The binder, an antibody Fv, covers a surface formed by two stretches of a YdhG-like domain-containing protein from Paraglaciecola. One presents glutamate, leucine and glutamine side chains along with exposed backbone. The other is a helix near the C-terminus that mixes polar and nonpolar residues and runs into a positively charged tail.

Target sequence: MHNMPNEVTEVFAAYPLKVKQALLQIRQWIEHVASENLQIGELSECLKWGEPSYITLNGIGTTLRLGRVRDSDSKFALLVHCQTRLVADFKEVYPDCEYDKNRAFLLDSAQPLPEQIIKHFILLALTYHLKR

Starting Fv: VH: EVQLQESGPSLVKPSQTLSLTCSVTGDSIILYAASWIRKFPGNKLEYMGYIFGGRDTYYHPSLKSRISITRDTSKNQHYLQLSSVTTEDTATYYCANWSTPYWGEGTLVTVSA VL: DIVLTQSPATLSVTPGDSVSLSCRASQSVKTNFHWYQQKSHESPRLLIKYGSTLYSGIPSRFSGSGSGTDFTLSINSVETEDFGMYFCQQAQGNLVTFGGGTKLEIK

This is the structural model for those sequences.
């Protein structure tokens, strides 16, 4: 993954401080998961719907978006396209986590980030179309 | 940093099953596709197959009748079984993350009567 | 079953020479293509990922170019620690495959 585009940097800069810190940590985990799993290939970082978005250039993943939760200073989300089964399948593995419909894995920057669970979500998003 | 270490017998007799263990430290194997690669005498590398996320396995077509790759996430280990070995299976066996920046040290397995 | 063909099989050089190693894929692998070095009695190590991206900790005298079917690894001013085997790898298809290797040896 290349240097962060200016428009993405501006979006991170505008988040509440703890949300910004959490999402920047998650951005590092996105980069780590991709670097550890070369089948994922290179990632594109851009804005989709005004939110930092991570796209596999080889097409094996689904788009992963990072966003804040409206009307919250601490909550944020990892989002995927609602037509995927990713969130539905993830709920069955991690039923105690918080979700929004079939599109969002919800998190709170006021709580310790569950690193392994978050990395697992990232891996599934970035490999979503890999031989099913 | 992630480290991988192969273990198992260095000598196996023809027709037996070769069984190897890969022990992983530094990160959880749930985050990786666990794979096995072997290097034959003469420096030819063969990607044997992988297990991904506990969901799917993929095996080299020439091996699919004889190979099994499994894992135990609670022990952070993955395993290779190769049945009905012949002297042509003599190789150095590596465990690795998928298409991989990380390789184990390798273990030489000799198949000999 | 994507076949990777490396050339030359052996390359004999004097330290300080600049060299290029070739790898050709039987069908497009786009950029899901990597270069590895393996010295005697060591595990392979990643040099170049995705055709042209230098892996962390690898000296800048190594570089990669190409996409699709034709890939090149270049070493600018070979050093004595560079001698050994070089393998290309593709991971675009269902089956990860390797080239047959190029041996870089001292002249």
């Amino acid at each position: 993954m290349h240097n962060m585009p200016n428009e993405v940097t501006e979006v991170f800069a505008a988040y509440p401080l703890k949300v910004k810190q959490a999402l920047l940590q998650i951005r590092q985990w996105i980069e780590h998961v991709a670097s550890e799993n070369l089948q994922i290939g290179e990632l594109s970082e851009c804005l989709k719907w005004g939110e930092p978005s991570y796209i596999t250039l080889n097409g094996i993943g689904t788009t992963l978006r990072l966003g804040r939760v409206r009307d919250s200073d601490s909550k944020f989300a990892l989002l995927v396209h609602c037509q995927t089964r990713l969130v539905a399948d993830f709920k069955e593995v991690y039923p105690d986590c918080e979700y929004d419909k079939n599109r969002a894995f919800l998190l709170d920057s006021a709580q310790p980030l569950p690193e392994q669970i978050i990395k697992h979500f990232i891996l599934l998003a970035l490999t979503y179309h890999l031989k099913r | 940093e992630v480290q991988l270490q192969e273990s198992g017998p260095s000598l196996v007799k023809p027709s037996q099953t070769l069984s190897l263990t890969c022990s992983v430290t530094g990160d959880s194997i749930i985050l990786y596709a666990a794979s096995w690669i072997r290097k034959f005498p003469g420096n030819k590398l063969e990607y044997m197959g992988y297990i991904f996320g506990g969901r799917d396995t993929y095996y080299h077509p020439s091996l699919k009748s004889r190979i099994s790759i499994t894992r135990d996430t609670s022990k952070n280990q993955h395993y290779l079984q190769l049945s009905s070995v012949t002297t042509e299976d003599t190789a150095t066996y590596y465990c690795a993350n998928w298409s991989t920046p990380y390789w184990g040290e390798g273990t030489l397995v000799t198949v000999s009567a | 079953d994507i076949v990777l063909t490396q050339s030359p099989a052996t390359l004999s050089v004097t330290p300080g020479d600049s060299v290029s190693l070739s790898c050709r894929a039987s069908q497009s692998v786009k950029t899901n293509f990597h270069w590895y070095q393996q010295k005697s009695h060591e595990s392979p190590r990643l040099l170049i990922k995705y055709g042209s991206t230098l892996y962390s900790g690898i000296p800048s005298r190594f570089s990669g170019s190409g996409s699709g079917t034709d890939f090149t690894l270049s070493i600018n001013s070979v050093e004595t620690e560079d001698f050994g085997m070089y393998f290309c790898q593709q991971a675009q298809g269902n089956l990860v495959t390797f080239g047959g290797g190029t041996k870089l040896e001292i002249k």

Residues are numbered sequentially along each chain, not by an antibody scheme. All structures and binding effects here are inferred by computation, and none is measured. Each variant is built on the parent, meaning the best design up to that point, and is compared with it.

## Variant 1: heavy-chain Y32R

Heavy-chain Y32, in CDR-H1, rests against target E36. Y32R exchanges its aromatic ring for a long, positively charged side chain. The change is predicted to make the Fv a looser binder than the parent, and it is dropped.

No reliable bound arrangement emerges, so the arginine's contacts are unknown. A nearby glutamate does not guarantee a useful salt bridge, and the flat, rigid ring may offer support that a flexible chain cannot.

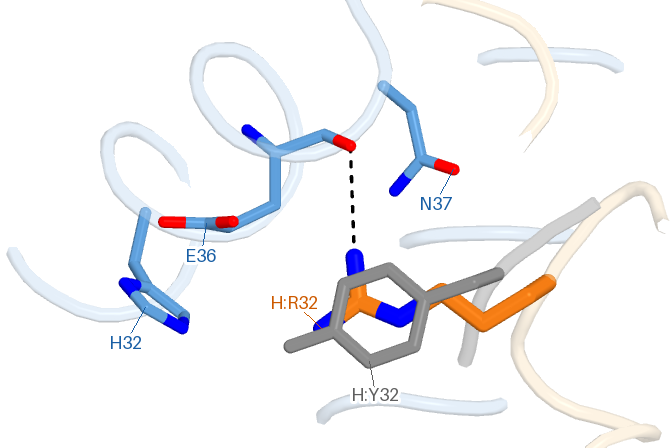
Heavy-chain Y32R, with the old side chain in gray, the new one in orange, and target H32, E36 and N37 in blue. Each close-up shows one of several predicted models, with close polar atoms joined by dashes; only those that persist from model to model count as bonds in the text.

## Variant 2: heavy-chain L31A + P101V

Heavy-chain L31, in CDR-H1, lies against target K119 and H120, while heavy-chain P101, in CDR-H3, touches target L38. The L31A + P101V variant's engagement with the target is predicted to intensify, and it becomes the parent.

Both new residues keep the same partners. Elsewhere in the heavy chain, D27 gains a hydrogen bond to target Q116, S28 settles against that same glutamine, and the W98 backbone gains a hydrogen bond to target Q39. Heavy-chain I30 loses its packing against target H120. The smaller alanine may let CDR-H1 reseat on the helix, and removing proline may relax the CDR-H3 backbone, but neither change can be credited alone.

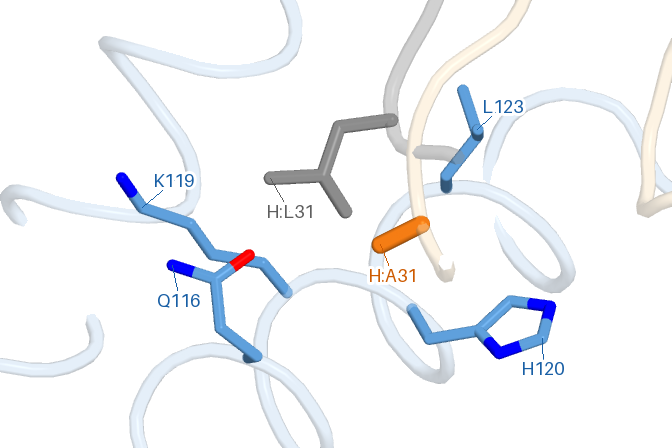
Heavy-chain L31A with target Q116, K119, H120 and L123.

## Variant 3: light-chain Y50L + N94Q

Light-chain Y50, in CDR-L2, lies over target L38 and G41 and hydrogen-bonds to the L38 backbone. Light-chain N94, in CDR-L3, hydrogen-bonds to the backbone of target K131. Relative to the parent, Y50L + N94Q is computed to make the Fv a much poorer binder, so the parent stays.

The variant cannot be placed on the target with confidence. Leucine lacks both the ring and the hydroxyl, and glutamine carries its amide one carbon farther out. Either could break a link to the target's backbone.

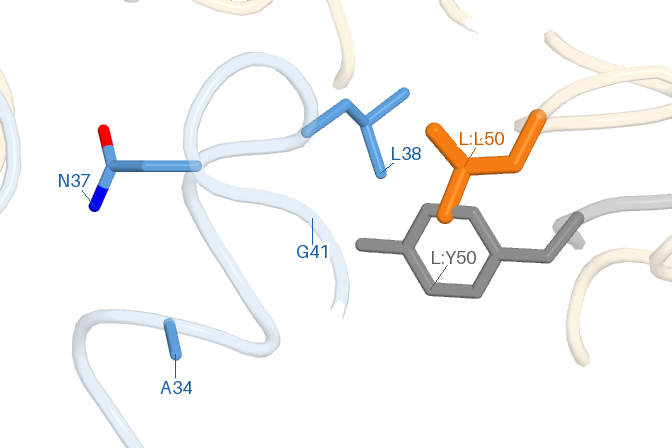
Light-chain Y50L with target A34, N37, L38 and G41.

## Variant 4: heavy-chain Y58Q

Heavy-chain Y58, in CDR-H2, only grazes target R132. Y58Q puts a neutral amide in place of the ring. In terms of predicted binding, this leaves the Fv far inferior to the parent, and the change is not kept.

The modelled complex is too uncertain to assign contacts. The tyrosine's faint contact with the target does not explain so large a loss.

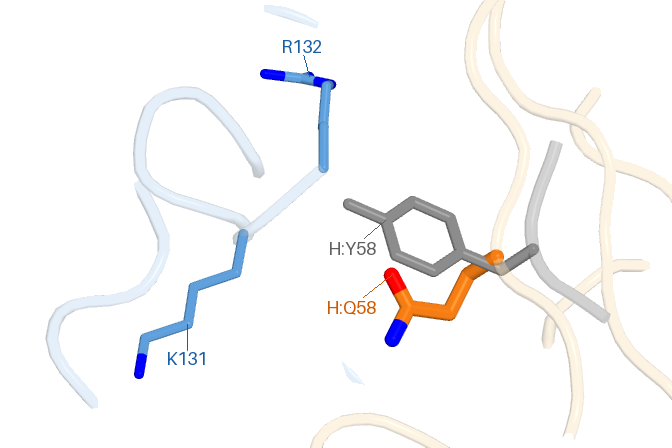
Heavy-chain Y58Q with target K131 and R132.

## Variant 5: heavy-chain W98N

Heavy-chain W98, in CDR-H3, spans both stretches of the site, touching target N37, Q39, T127 and L130. Its backbone also hydrogen-bonds to target Q39. Variant W98N is modelled as a severely compromised binder, and the tryptophan stays.

No dependable binding mode is found. Asparagine could in principle keep the backbone bond, but it is probably too small and polar to bridge the surface that the indole covers.

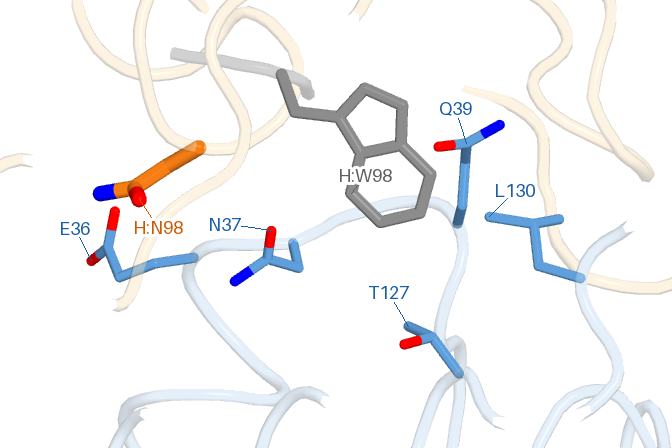
Heavy-chain W98N with target E36, N37, Q39, T127 and L130.

## Variant 6: heavy-chain Y58E

Y58E places a negative charge where heavy-chain Y58 brushes target R132. The Fv is predicted to bind about as well as the parent, neither clearly tighter nor looser, so the parent is retained.

The glutamate forms a salt bridge with target K131, and heavy-chain I30 regains its packing against target H120. However, heavy-chain D56 loses both its salt bridge and its packing with target R132, so one ion pair appears to be traded for another. The charge may compensate for the missing ring in a way that the similarly sized, neutral glutamine cannot.

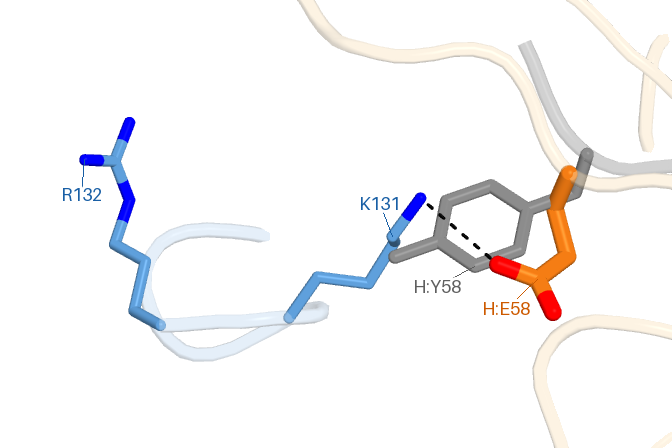
Heavy-chain Y58E with target K131 and R132.

## Variant 7: light-chain A91N

Light-chain A91, in CDR-L3, sits against target Q39, and A91N replaces its methyl with a larger, polar group. This variant's engagement with the target is expected to fade, and the change is discarded.

The asparagine makes only glancing contact with target L38 and Q39 and gains no hydrogen bond to them. A small residue here probably lets the target's glutamine approach the loop closely.

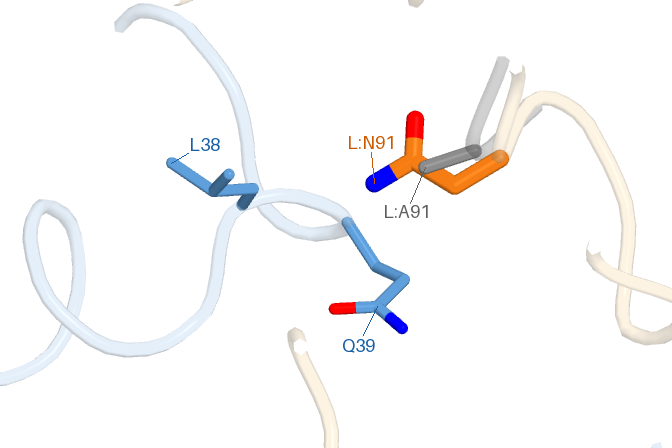
Light-chain A91N with target L38 and Q39.

## Variant 8: light-chain H34W + A91Q

Light-chain H34, in CDR-L1, touches target L38, beside the contact between light-chain A91 and target Q39. H34W + A91Q enlarges both side chains. Relative to the parent, the pair is predicted to make a far poorer binder, and neither change is carried forward.

The Fv finds no convincing position on the target. Crowding around target L38 and Q39 is a plausible cause and agrees with A91N, although each change's share is unknown.

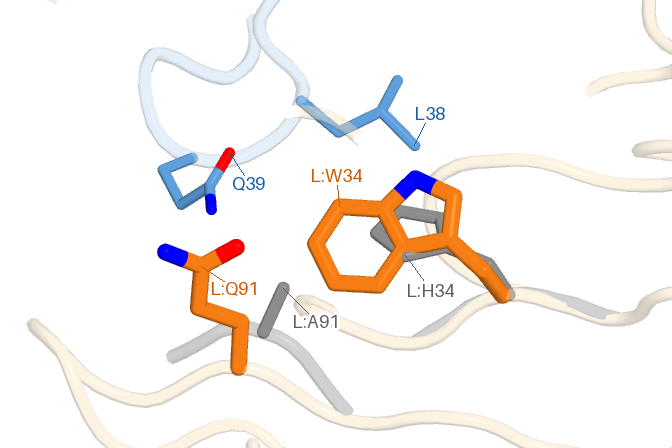
Light-chain H34W + A91Q, laid onto the parent's pose, with target L38 and Q39.

## Variant 9: heavy-chain A34G

Heavy-chain A34, in CDR-H1, has no consistent contact with the target, and A34G removes its methyl group. In terms of computed binding, the change makes the Fv superior to the parent, and this variant takes its place.

Glycine makes no lasting contact either, so the contacts do not account for the gain. Extra room or backbone freedom may help neighboring residues settle.

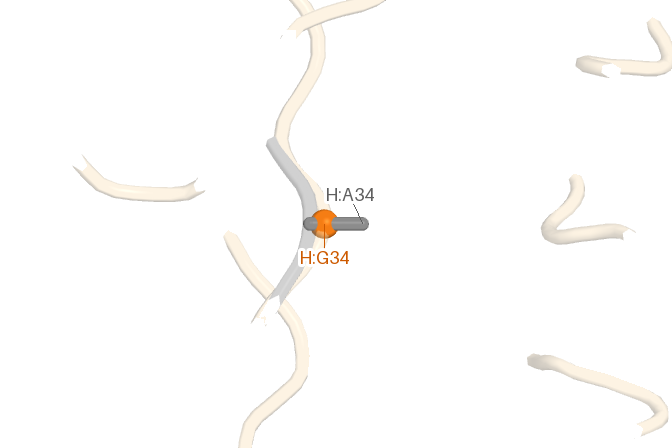
Heavy-chain A34G, with no target residue near enough to be drawn.

## Variant 10: heavy-chain Y32T + light-chain A91Y

In the current parent, heavy-chain Y32 no longer contacts the target consistently, while light-chain A91 still meets target Q39. Y32T shrinks the first residue and A91Y enlarges the second. The variant behaves in the prediction as a compromised binder and is set aside.

The threonine just reaches target L123, and the new tyrosine keeps the contact with target Q39. Hydrogen bonds disappear between heavy-chain D27 and target Q116, and between light-chain N94 and the backbone of target K131. Losses at such separate points suggest that the Fv shifts as a whole, which either change could cause.

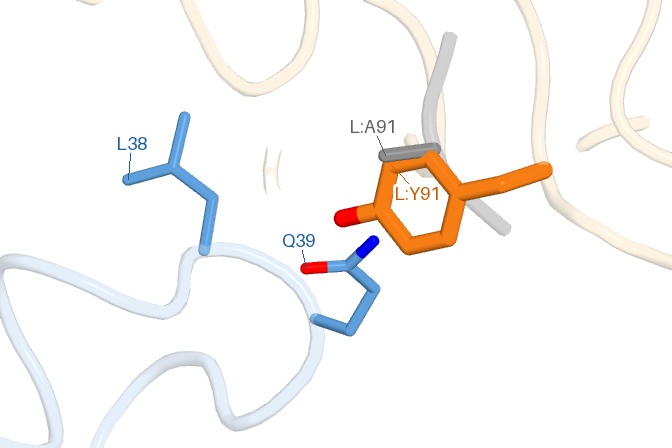
Light-chain A91Y with target L38 and Q39.

## Variant 11: heavy-chain Y32E

Y32E puts an acidic side chain in place of heavy-chain Y32, which has no regular partner on the target. The change is predicted to make the Fv a much looser binder than the parent, and it is dropped.

There is no trustworthy complex to inspect. Repulsion from target E36 could contribute, but arginine also fares worse here, as does the pair containing threonine. The common factor is the lost ring, which may help shape the binder's loops.

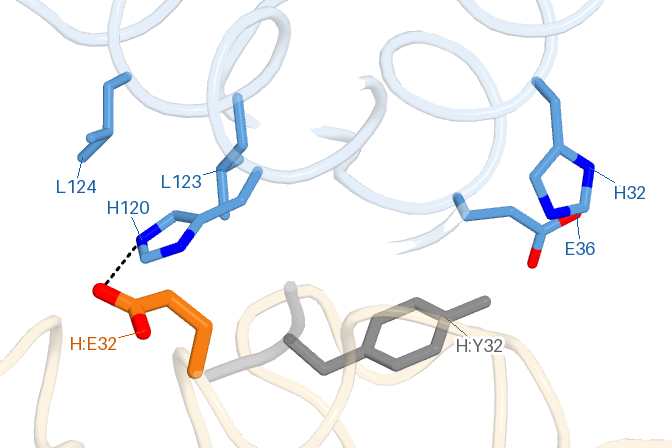
Heavy-chain Y32E with target H32, E36, H120, L123 and L124.

## Variant 12: heavy-chain V101W + light-chain N32M

Heavy-chain V101 rests on target L38, and light-chain N32, in CDR-L1, skims target L38 and Q39. V101W + N32M adds hydrophobic bulk at both positions. The variant's predicted engagement with the target fades sharply, so the parent stands.

Its placement on the target is unresolved. Proline and valine both fit at heavy-chain position 101, so tryptophan may be too large, but the methionine could also be responsible.

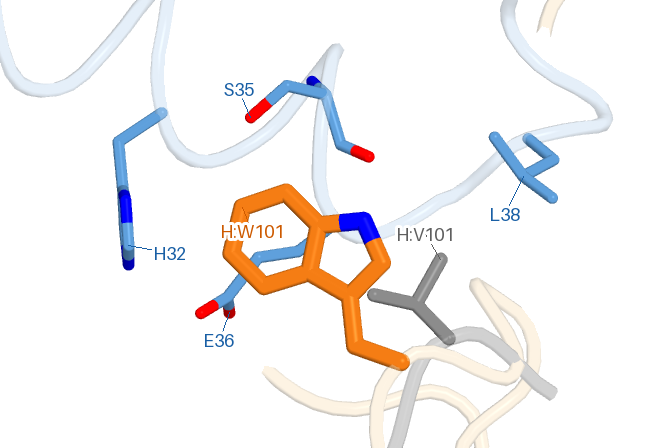
Heavy-chain V101W with target H32, S35, E36 and L38.

## Variant 13: light-chain Y50F

Light-chain Y50 covers target L38 and G41 and hydrogen-bonds to the L38 backbone. Y50F removes only its hydroxyl. Relative to the parent, the change is expected to make a poorer binder, and tyrosine is kept.

Phenylalanine preserves the packing against both target residues but loses the hydrogen bond. This suggests that the bond itself matters. The larger decline with Y50L + N94Q may reflect losing the ring as well, or the second change.

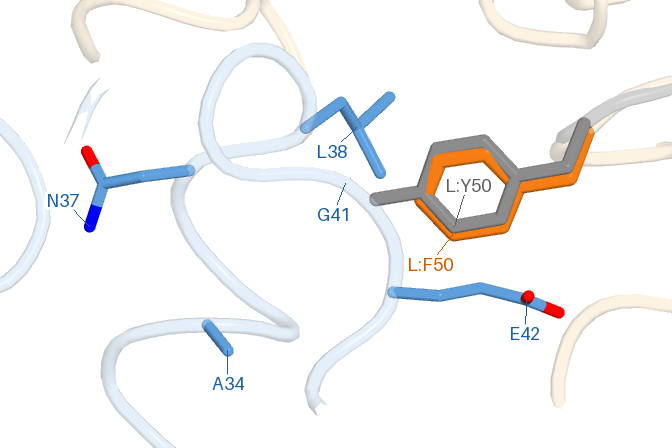
Light-chain Y50F with target A34, N37, L38, G41 and E42.

## Variant 14: heavy-chain I30T + D56Q

Heavy-chain I30, in CDR-H1, lightly touches target Y94 and H120. Heavy-chain D56, in CDR-H2, lies against target R132 and forms a salt bridge with it. In terms of modelled binding, I30T + D56Q makes the Fv greatly inferior to the parent, and the pair is discarded.

The threonine holds no persistent contact, and the glutamine only grazes target R132. The lost salt bridge is a plausible cause, though its effect cannot be separated from that of I30T.

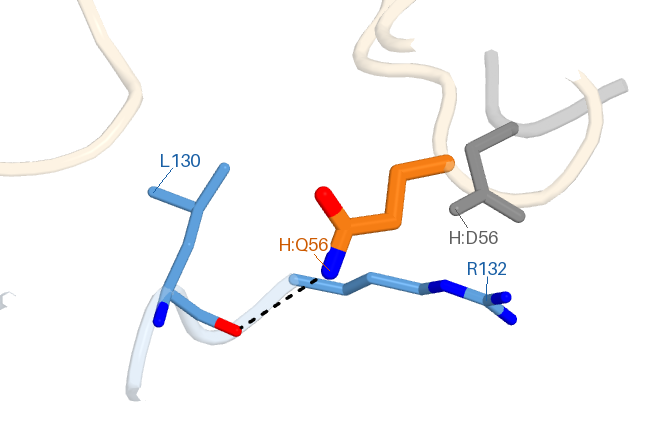
Heavy-chain D56Q with target L130 and R132.

## Variant 15: heavy-chain G53P

Heavy-chain G53, in CDR-H2, makes no sustained contact with the target. G53P replaces the most flexible residue with the most constrained. The variant is modelled as a greatly improved binder, and the change is kept.

The proline ring sits against target H120 and L123, and neighboring heavy-chain F52 now reaches target L130. Proline probably adds nonpolar contact with the helix while holding the loop in a shape suited to it.

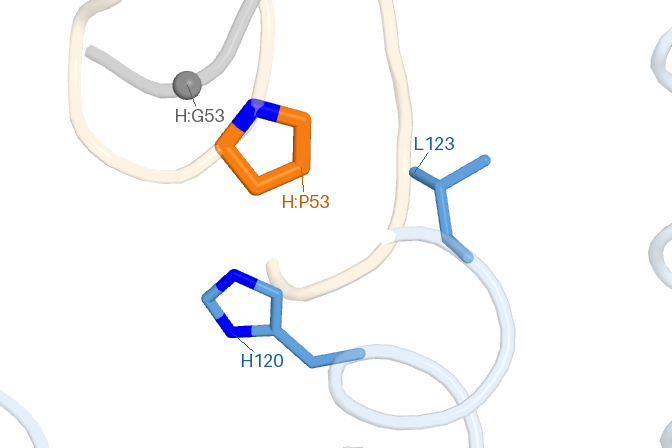
Heavy-chain G53P with target H120 and L123.

## The resulting design

Variant 15 is the best overall and is predicted to bind far better than the starting Fv, with a confidently modelled interface. It carries heavy-chain L31A + A34G + G53P + P101V and an unchanged light chain.

Final Fv: VH: EVQLQESGPSLVKPSQTLSLTCSVTGDSIIAYAGSWIRKFPGNKLEYMGYIFPGRDTYYHPSLKSRISITRDTSKNQHYLQLSSVTTEDTATYYCANWSTVYWGEGTLVTVSA VL: DIVLTQSPATLSVTPGDSVSLSCRASQSVKTNFHWYQQKSHESPRLLIKYGSTLYSGIPSRFSGSGSGTDFTLSINSVETEDFGMYFCQQAQGNLVTFGGGTKLEIK

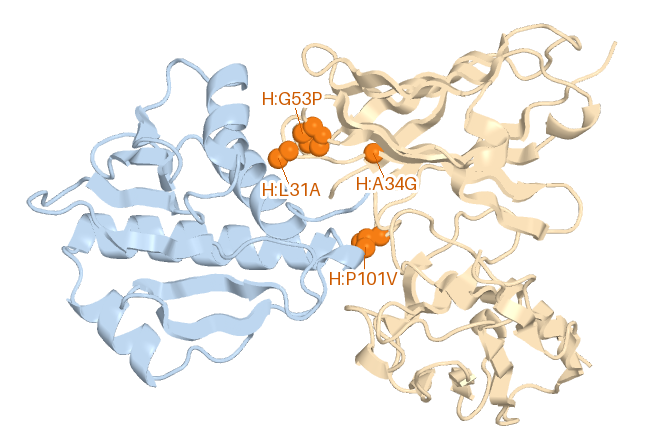
The whole final complex, with the target in pale blue, the binder in pale orange, and side chains that differ from the start as orange spheres.

## What this target wants

At the center, the predictions favor a broad aromatic side chain, heavy-chain W98, bridging the two stretches of the site. Around target E36 to Q39 they favor close packing and well-placed hydrogen bonds. Light-chain Y50 supplies both, heavy-chain N97 and S99 bond to the target's backbone, and heavy-chain Y102 bonds to target E36, although these last three are untested. Modestly sized residues, namely heavy-chain V101 and light-chain H34 and A91, appear to suit the space around target L38 and Q39.

Along the C-terminal helix, the favored design uses compact heavy-chain A31 and P53 together with aromatic F52. At the basic tail, it pairs acidic heavy-chain D56 with target R132 and bonds light-chain N94 to the backbone of target K131. Residues with little direct contact count too: in the heavy chain, the predictions favor tyrosine at 32, glycine at 34, and tyrosine or glutamate at 58.

The predictions argue against adding bulk near target L38 and Q39, shrinking the central tryptophan, placing either charge at heavy-chain position 32, or removing the hydroxyl of light-chain Y50. More tentatively, they also disfavor leaving the basic tail without an acidic partner.